# Antibody Fv design against a Streptacidiphilus nuclear transport factor 2 family protein

Target, a nuclear transport factor 2 family protein from Streptacidiphilus: MNSSPGHPPDTLLPTPVRRLLDAVDRGDSDAFAELFGTDGVVDDWGRVFVGREQVRDWSDREFLGLNGRLTVHRWSTQPPPVLIVTIGTDGGYNGPSTLTFTLSPDGEGIDRMAMTD

Starting Fv, numbered sequentially along each chain: VH: QVQLVQSGAEVKKPGSSVKVSCKASGGSFRSSPISWVRQAPGQGLEWMGGIITLIDTINYAQKFQGRVTITADESTSTAYMELSSLRSEDTAVYYCARIRLGIESGNALAIWGQGTMVTVSS VL: DIQMTQSPSTLSASVGDRVTITCRASQSGYLNLAWYQQKPGKAPKLLIYKASSLESGVPSRFSGSGSGTEFTLTISSLQPDDFATYYCQQFLNGLYTFGGGTKVEIK

Structure prediction before any mutation:
Amino acid sequence: MNSSPGHPPDTLLPTPVRRLLDAVDRGDSDAFAELFGTDGVVDDWGRVFVGREQVRDWSDREFLGLNGRLTVHRWSTQPPPVLIVTIGTDGGYNGPSTLTFTLSPDGEGIDRMAMTD
Amino acid sequence: QVQLVQSGAEVKKPGSSVKVSCKASGGSFRSSPISWVRQAPGQGLEWMGGIITLIDTINYAQKFQGRVTITADESTSTAYMELSSLRSEDTAVYYCARIRLGIESGNALAIWGQGTMVTVSS
Amino acid sequence: DIQMTQSPSTLSASVGDRVTITCRASQSGYLNLAWYQQKPGKAPKLLIYKASSLESGVPSRFSGSGSGTEFTLTISSLQPDDFATYYCQQFLNGLYTFGGGTKVEIK
């Protein structure tokens, strides 16, 4: 596991994970959801949202719509990519999570982002 | 289902210390903050501090800074709260509590231990 | 230091009454406010999270409202099981702060 204050350097993360962090920094739920495939999944501690529409709606309601923020503490670029983060929101969840990513076969999108311990 | 089970009641003398344990079962331990809340007889709830082992973070309420030590043992899924230099006004029920995991939770303390009575008497 | 002012401290009511409890925070925590019910000898029980979201298994006669610094817990028609002490609680900047509590007593 690597660590640093703030975001990891761009060259150390798979492209879709870096783009996800950029979308979060901008508060852009559309850009966030577009990184997921048509069957892509956000798994929120077992609450599962499938497809871009459900992912966008979830983000608007519970994450980026609440000014969601990620502070990355540690990361791994070995498959599967993992980020250890603090999630910040205005009025929602504020605390740590492990984000584990499953990338699309071509490496350009996200098939699954799992939020766990 | 996550459960929190605390150690048993304690009777202590002024000037001593007490260490209360809180064992988590049926769920994840590392990312969920474990908070400690006390309640003196006939009084309200008072947050003392909490620990998040995933990111090695401990927060203390200012009132207890310097007297309380919160630790955790991930291998046993147990959190501990130690309060030193006990006085009679530290007589209280001590609870551990945690959030239900999920981004929708809003950090509300959904899961509570049964409480541990600590009596400080001269 | 964040301060939570809860009022009233004690409330006498009859079964069927509409009960309103208020909570004022010294700083805005947006919607990171929760309400708890506590009966003697028991741990607190979560009722409302995120100011207005009803916890699973909590009767619909309980509701929460407010944002920023002013919040209200309402029991639309008080039932015998509702005689208890109620606490509000804010989470802000990694810290929890409880209100002083409201004891709801039978009139």

All structures and binding outcomes here were predicted by computation, and none was measured.

## CDR-H2 and the middle of CDR-H3

Step 1 changed I to L at VH position 52 and L to S at VL position 31. VH I52 had rested on target P96, while VL L31 only grazed target G91. The variant was predicted to be a much weaker binder than the starting design, which remained the baseline. It could not be placed reliably on the target, and neither change could be blamed individually.

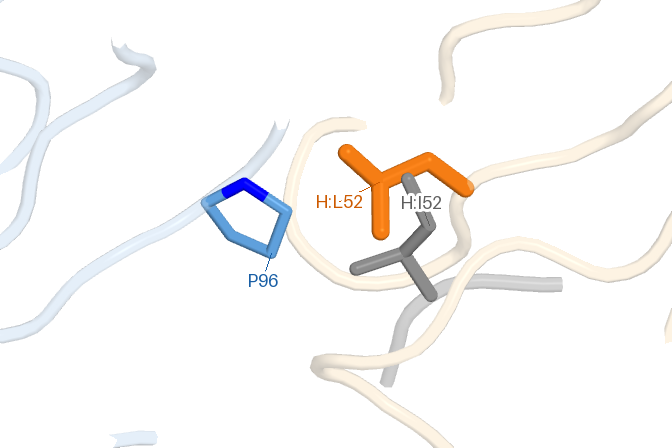
VH I to L at position 52 beside target P96, with the old side chain gray, the new one orange and target residues blue. In every panel, a dashed line is a polar contact in that particular model; the discussion ignores those that don't recur across predictions.

Step 2 changed I to E at VH position 103. The isoleucine had sat among target D44, W58, E62, F63, Y93 and M115, with backbone hydrogen bonds to D44 and Y93. Predicted binding fell steeply, and no dependable binding geometry emerged. A carboxylate was probably costly to bury in an aromatic pocket edged by acidic residues.

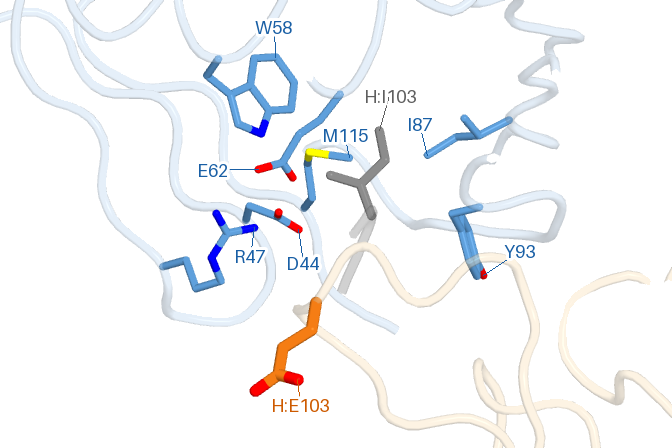
VH I to E at position 103, overlaid on the earlier pose near target D44, W58, E62 and Y93.

Step 3 changed E to G at VH position 104 and S to R at VH position 105. E104 had formed a salt bridge with target R47 but lay near the like charge of target E62; S105 had brushed target Y93. The modelled interface bound better, and both changes entered the baseline. G104 hydrogen-bonded to E62 through its backbone, while R105 found no consistent partner. Relieved repulsion or a more positive loop may have helped, but the two changes were not separated.

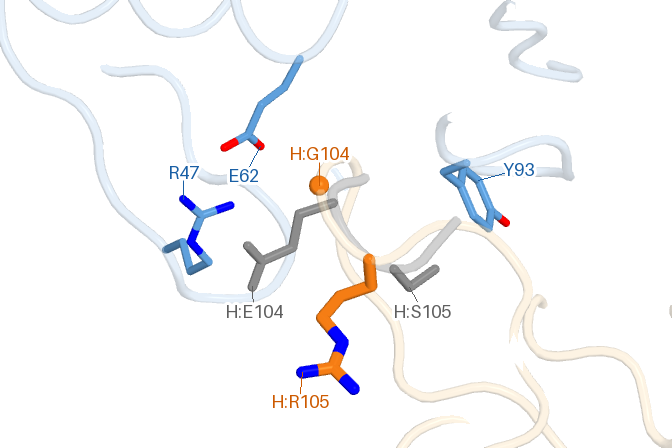
VH E to G at position 104 and S to R at position 105, with target R47, E62 and Y93.

## CDR-H1 and the edges of the pocket

Step 4 changed R to S at VH position 30, where the arginine lay near the like-charged target R74 and made a backbone hydrogen bond to target D117. The predicted comparison was roughly a tie, so R30 stayed. Serine only skimmed D117, and VH F29 lost its backbone bond to that residue. Any relief of repulsion was apparently small or offset.

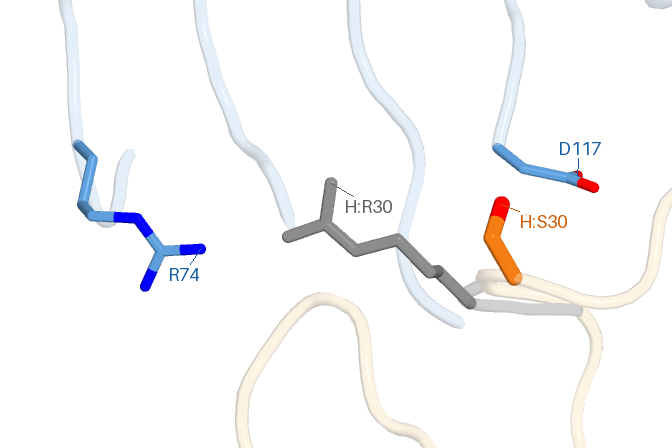
VH R to S at position 30, with target R74 and D117.

Step 5 changed R to I at VH position 30 and L to I at VH position 101. R30 had faced target R74 and D117, and L101 had lain against target W45 and Y93. This variant was predicted to bind more weakly than the baseline and was dropped. I30 made no lasting contact, I101 reached only W45, and VH S28 and F29 lost their hydrogen bonds to D117. Losses at either site could have been responsible.

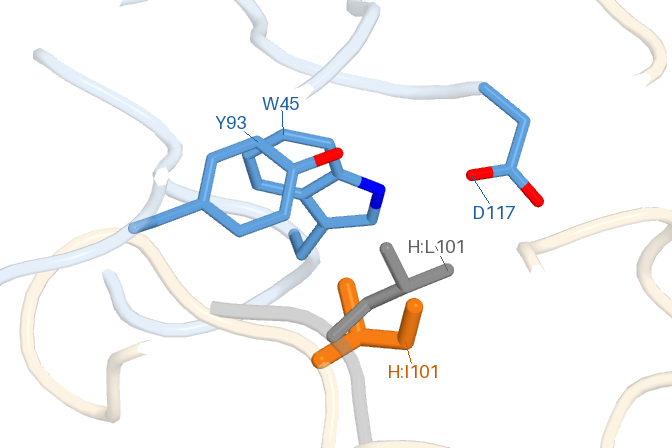
VH L to I at position 101, with target W45, Y93 and D117.

Step 6 changed G to D at VH position 104, whose backbone had bonded to target E62. Predicted binding went up, and D104 joined the baseline. The aspartate restored the salt bridge with target R47, despite lying near target D44 and E62. That pairing probably helped, but the original glutamate had made it too. The shorter side chain or the neighbouring VH R105 may have made an acid more suitable here.

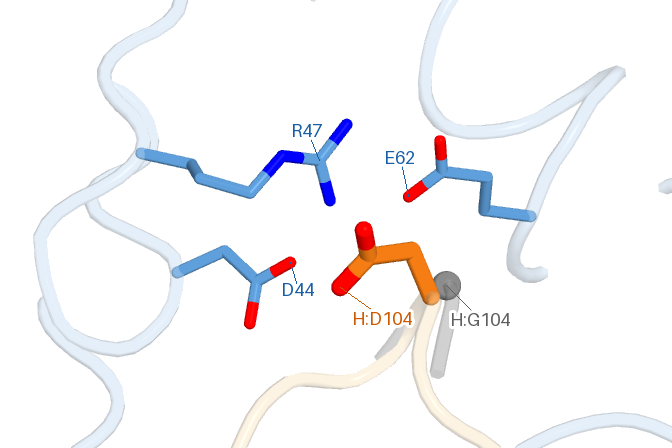
VH G to D at position 104, with target D44, R47 and E62.

Step 7 changed I to V at VH position 52, which touched target P96. The modelled interface bound about as before, and I52 was retained. Valine still reached the proline, suggesting that the extra carbon of isoleucine contributed little.

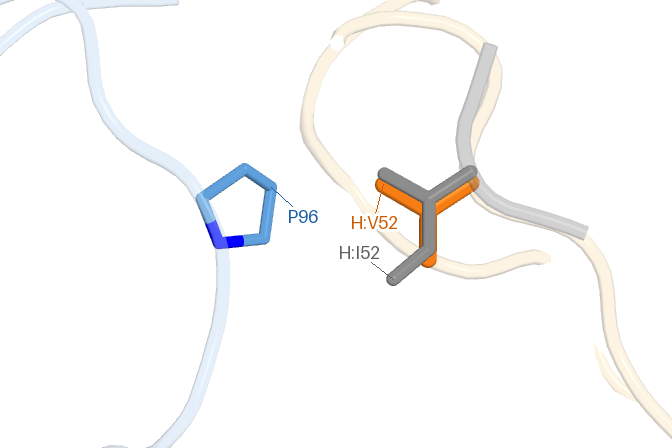
VH I to V at position 52, with target P96.

Step 8 changed L to I at VH position 101 and L to M at VL position 31. The first leucine had contacted target W45 and Y93, and the second had grazed target G91. The predicted advantage went to the baseline. VL M31 remained peripheral, but VH I101 again missed Y93, and VH I103 lost its backbone bond to that tyrosine. Branching close to the backbone may have suited position 101 poorly, although this change was never tested alone.

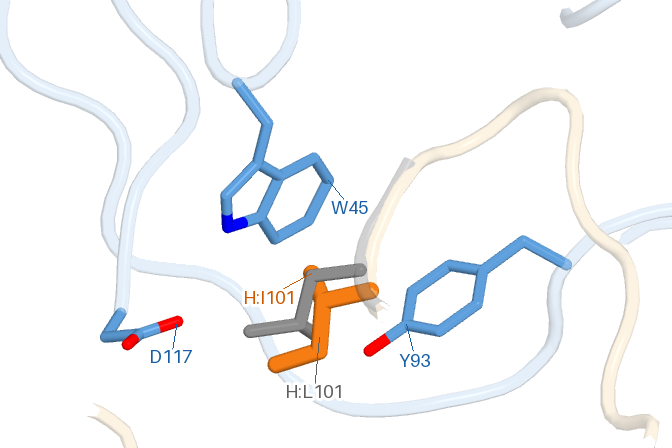
VH L to I at position 101, shown against target W45, Y93 and D117.

## The aromatic pocket and its surroundings

Step 9 changed I to M at VH position 103. In this baseline, the isoleucine touched target D44, W58, F63 and Y93. The variant was predicted to be a much stronger binder and became the baseline. Methionine kept those contacts and the backbone bond to D44, and also reached target W45, E62, I87 and M115. Its longer, flexible, nonpolar side chain probably filled the pocket more completely, outweighing the loss of the backbone bond to Y93.

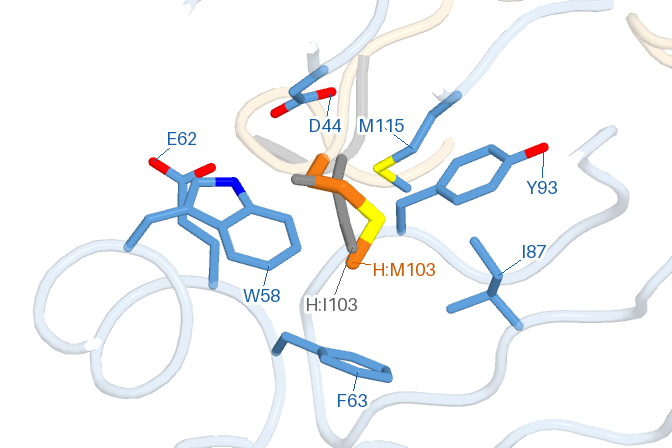
VH I to M at position 103, among target W58, F63, I87, Y93 and M115.

Step 10 changed I to F at VH position 52, still resting on target P96. Predicted binding stayed roughly level, so I52 remained. The ring touched target G95 as well as P96. Together with the valine result, this suggested a surface that accepted nonpolar groups of different sizes without rewarding bulk.

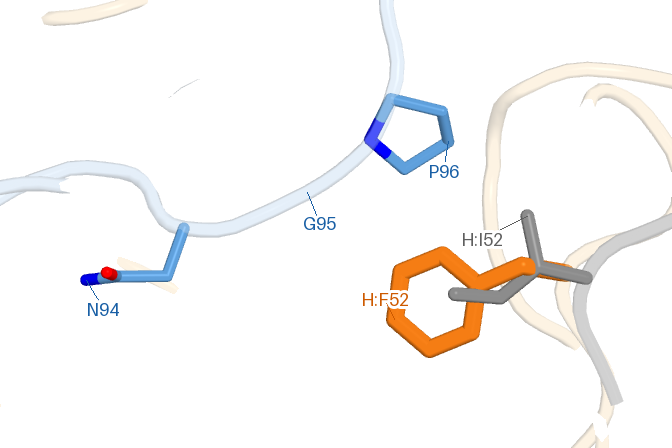
VH I to F at position 52, with target N94, G95 and P96.

Step 11 changed R to G at VH position 30, near the positive charge of target R74. The modelled interface bound much the same, and R30 stayed. Glycine made only glancing contact with target D117. As with serine, the arginine side chain appeared dispensable, but removing it brought no benefit.

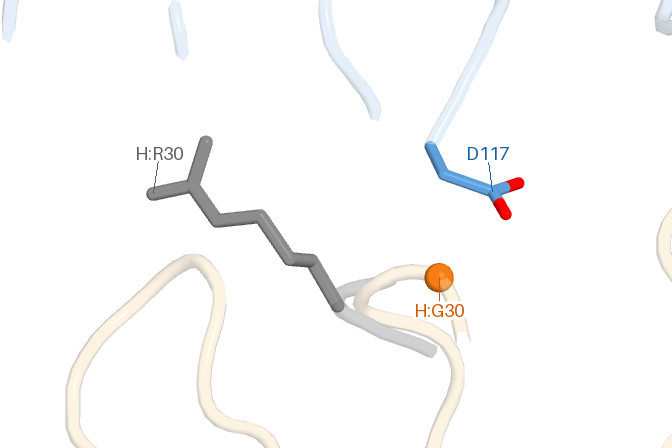
VH R to G at position 30 near target D117, with the earlier binder overlaid on the new pose.

Step 12 changed L to W at VH position 101, where leucine lay against target W45 and Y93. The prediction was about even, leaving L101 in place. Tryptophan preserved both contacts, reached target P96 and D117, and hydrogen-bonded to D117. These additions did not explain the tie, though both residues tolerated here touched Y93, which isoleucine had missed.

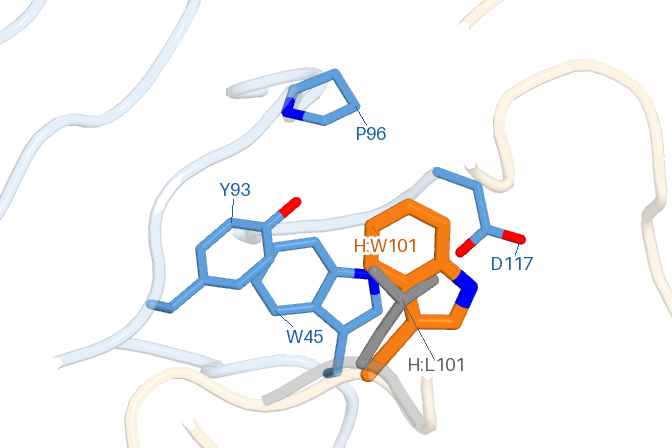
VH L to W at position 101, with target W45, Y93, P96 and D117.

Step 13 changed I to E at VH position 55 and M to G at VH position 103. I55 had touched target H73 and P96, and M103 had filled the aromatic pocket. The variant was predicted to bind far more weakly and was discarded. E55 gained a hydrogen bond to H73 and a salt bridge with target R74, but VH L54 lost its backbone bond to R74. G103 kept only its backbone bond to target D44. Emptying the pocket was the likeliest cause, though E55 may have contributed.

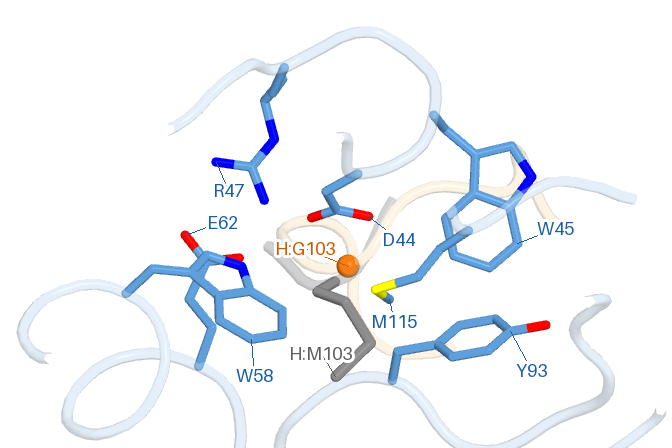
VH M to G at position 103, with target D44, W45, W58, Y93 and M115.

## The target loop from T89 to N94

Step 14 changed N to K at VH position 107. The asparagine had nestled against target N94 and hydrogen-bonded to its backbone. Predicted binding dropped sharply, so N107 stayed. The variant had no trustworthy modelled position on the target. A long, charged lysine probably could not replace a compact amide so close to the target backbone.

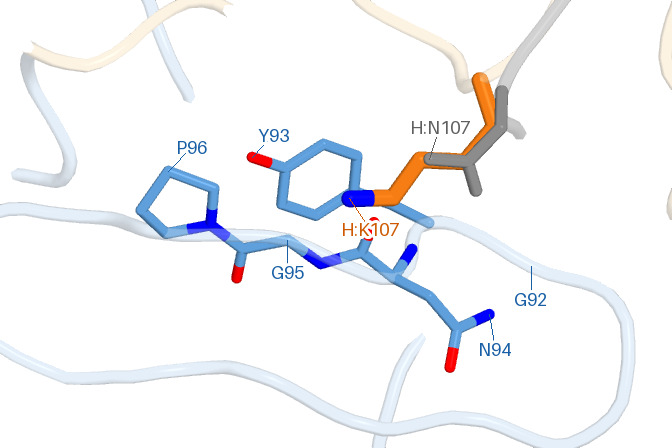
VH N to K at position 107, overlaid on the earlier pose beside target G92 to P96.

Step 15 changed L to M at VL position 31 and N to Q at VL position 32. L31 had grazed target G91, while N32 touched G91 and bonded to the backbone of target G92. The modelled interface bound no differently to speak of, and neither change was kept. M31 had no regular contact, but Q32 reproduced both interactions, suggesting that either amide could serve. Tolerance of M31 here also pointed toward VH I101 as the problem in step 8.

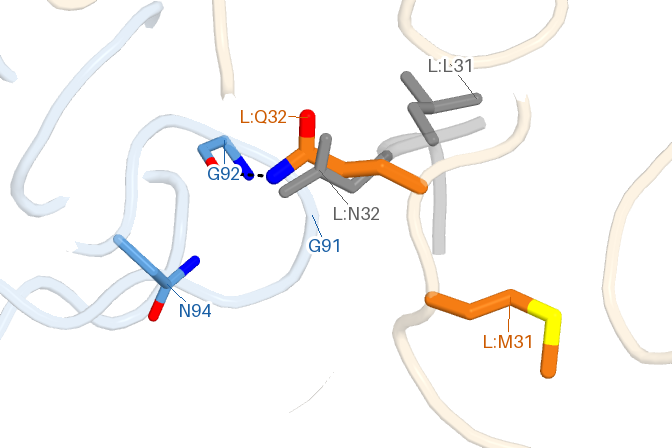
VL N to Q at position 32 and L to M at position 31, with target G91, G92 and N94.

Step 16 changed N to Y at VL position 32, the amide contacting target G91 and G92. The baseline held the predicted advantage. Tyrosine touched target D90, G91 and N94, and hydrogen-bonded to N94 and the backbones of T89 and G91. However, the G92 bond disappeared, as did the contact between VL Y30 and G91. The ring may have disturbed a fit that the extra contacts could not replace.

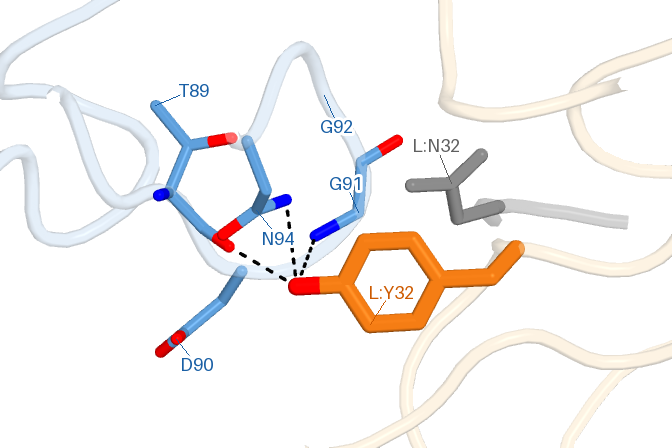
VL N to Y at position 32, with target T89, D90, G91, G92 and N94.

Step 17 changed Y to W at VL position 30, which lay over target D90 and G91. The variant was predicted to bind about as well as the baseline, and Y30 was retained. Tryptophan covered the same residues, so either aromatic seemed adequate.

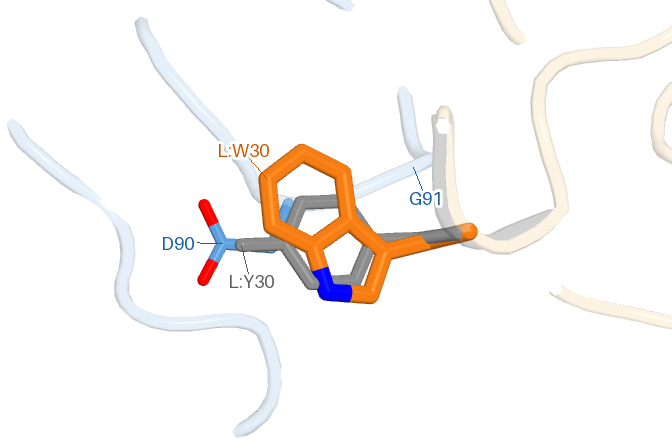
VL Y to W at position 30, with target D90 and G91.

## The interface as a whole

The best design came from step 9 and differed from the start by I to M at position 103, E to D at position 104 and S to R at position 105, all in VH. It was predicted to bind far better than the starting Fv, with a confidently modelled interface.

Its sequence: VH: QVQLVQSGAEVKKPGSSVKVSCKASGGSFRSSPISWVRQAPGQGLEWMGGIITLIDTINYAQKFQGRVTITADESTSTAYMELSSLRSEDTAVYYCARIRLGMDRGNALAIWGQGTMVTVSS VL: DIQMTQSPSTLSASVGDRVTITCRASQSGYLNLAWYQQKPGKAPKLLIYKASSLESGVPSRFSGSGSGTEFTLTISSLQPDDFATYYCQQFLNGLYTFGGGTKVEIK

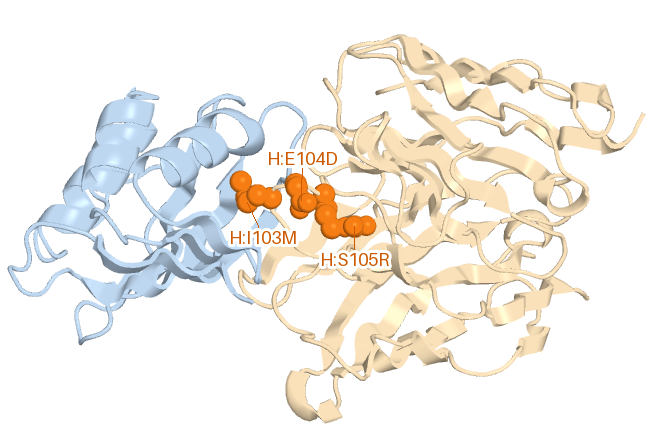
The final complex, with the target pale blue, the binder pale orange and side chains that differ from the start as orange spheres.

Above all, the predictions favored a long, flexible, nonpolar side chain at VH 103, filling the pocket lined by target W45, W58, F63, I87, Y93 and M115. Methionine did best, and the variants carrying glutamate or glycine fared badly. Beside it, they favored aspartate at VH 104 facing target R47, in a loop that also carried R105, and leucine or tryptophan over isoleucine at VH 101, touching both W45 and Y93.

Along the target's T89 to N94 loop, they favored amides bonded to the backbone: asparagine at VH 107, and asparagine or glutamine at VL 32. Lysine at the former and tyrosine at the latter were the changes to avoid. VH L54 and I55 supplied nonpolar contact around target P96, but neither was varied alone. The predictions left latitude at VH 30, VH 52 and VL 30, where none of the single changes improved on the baseline.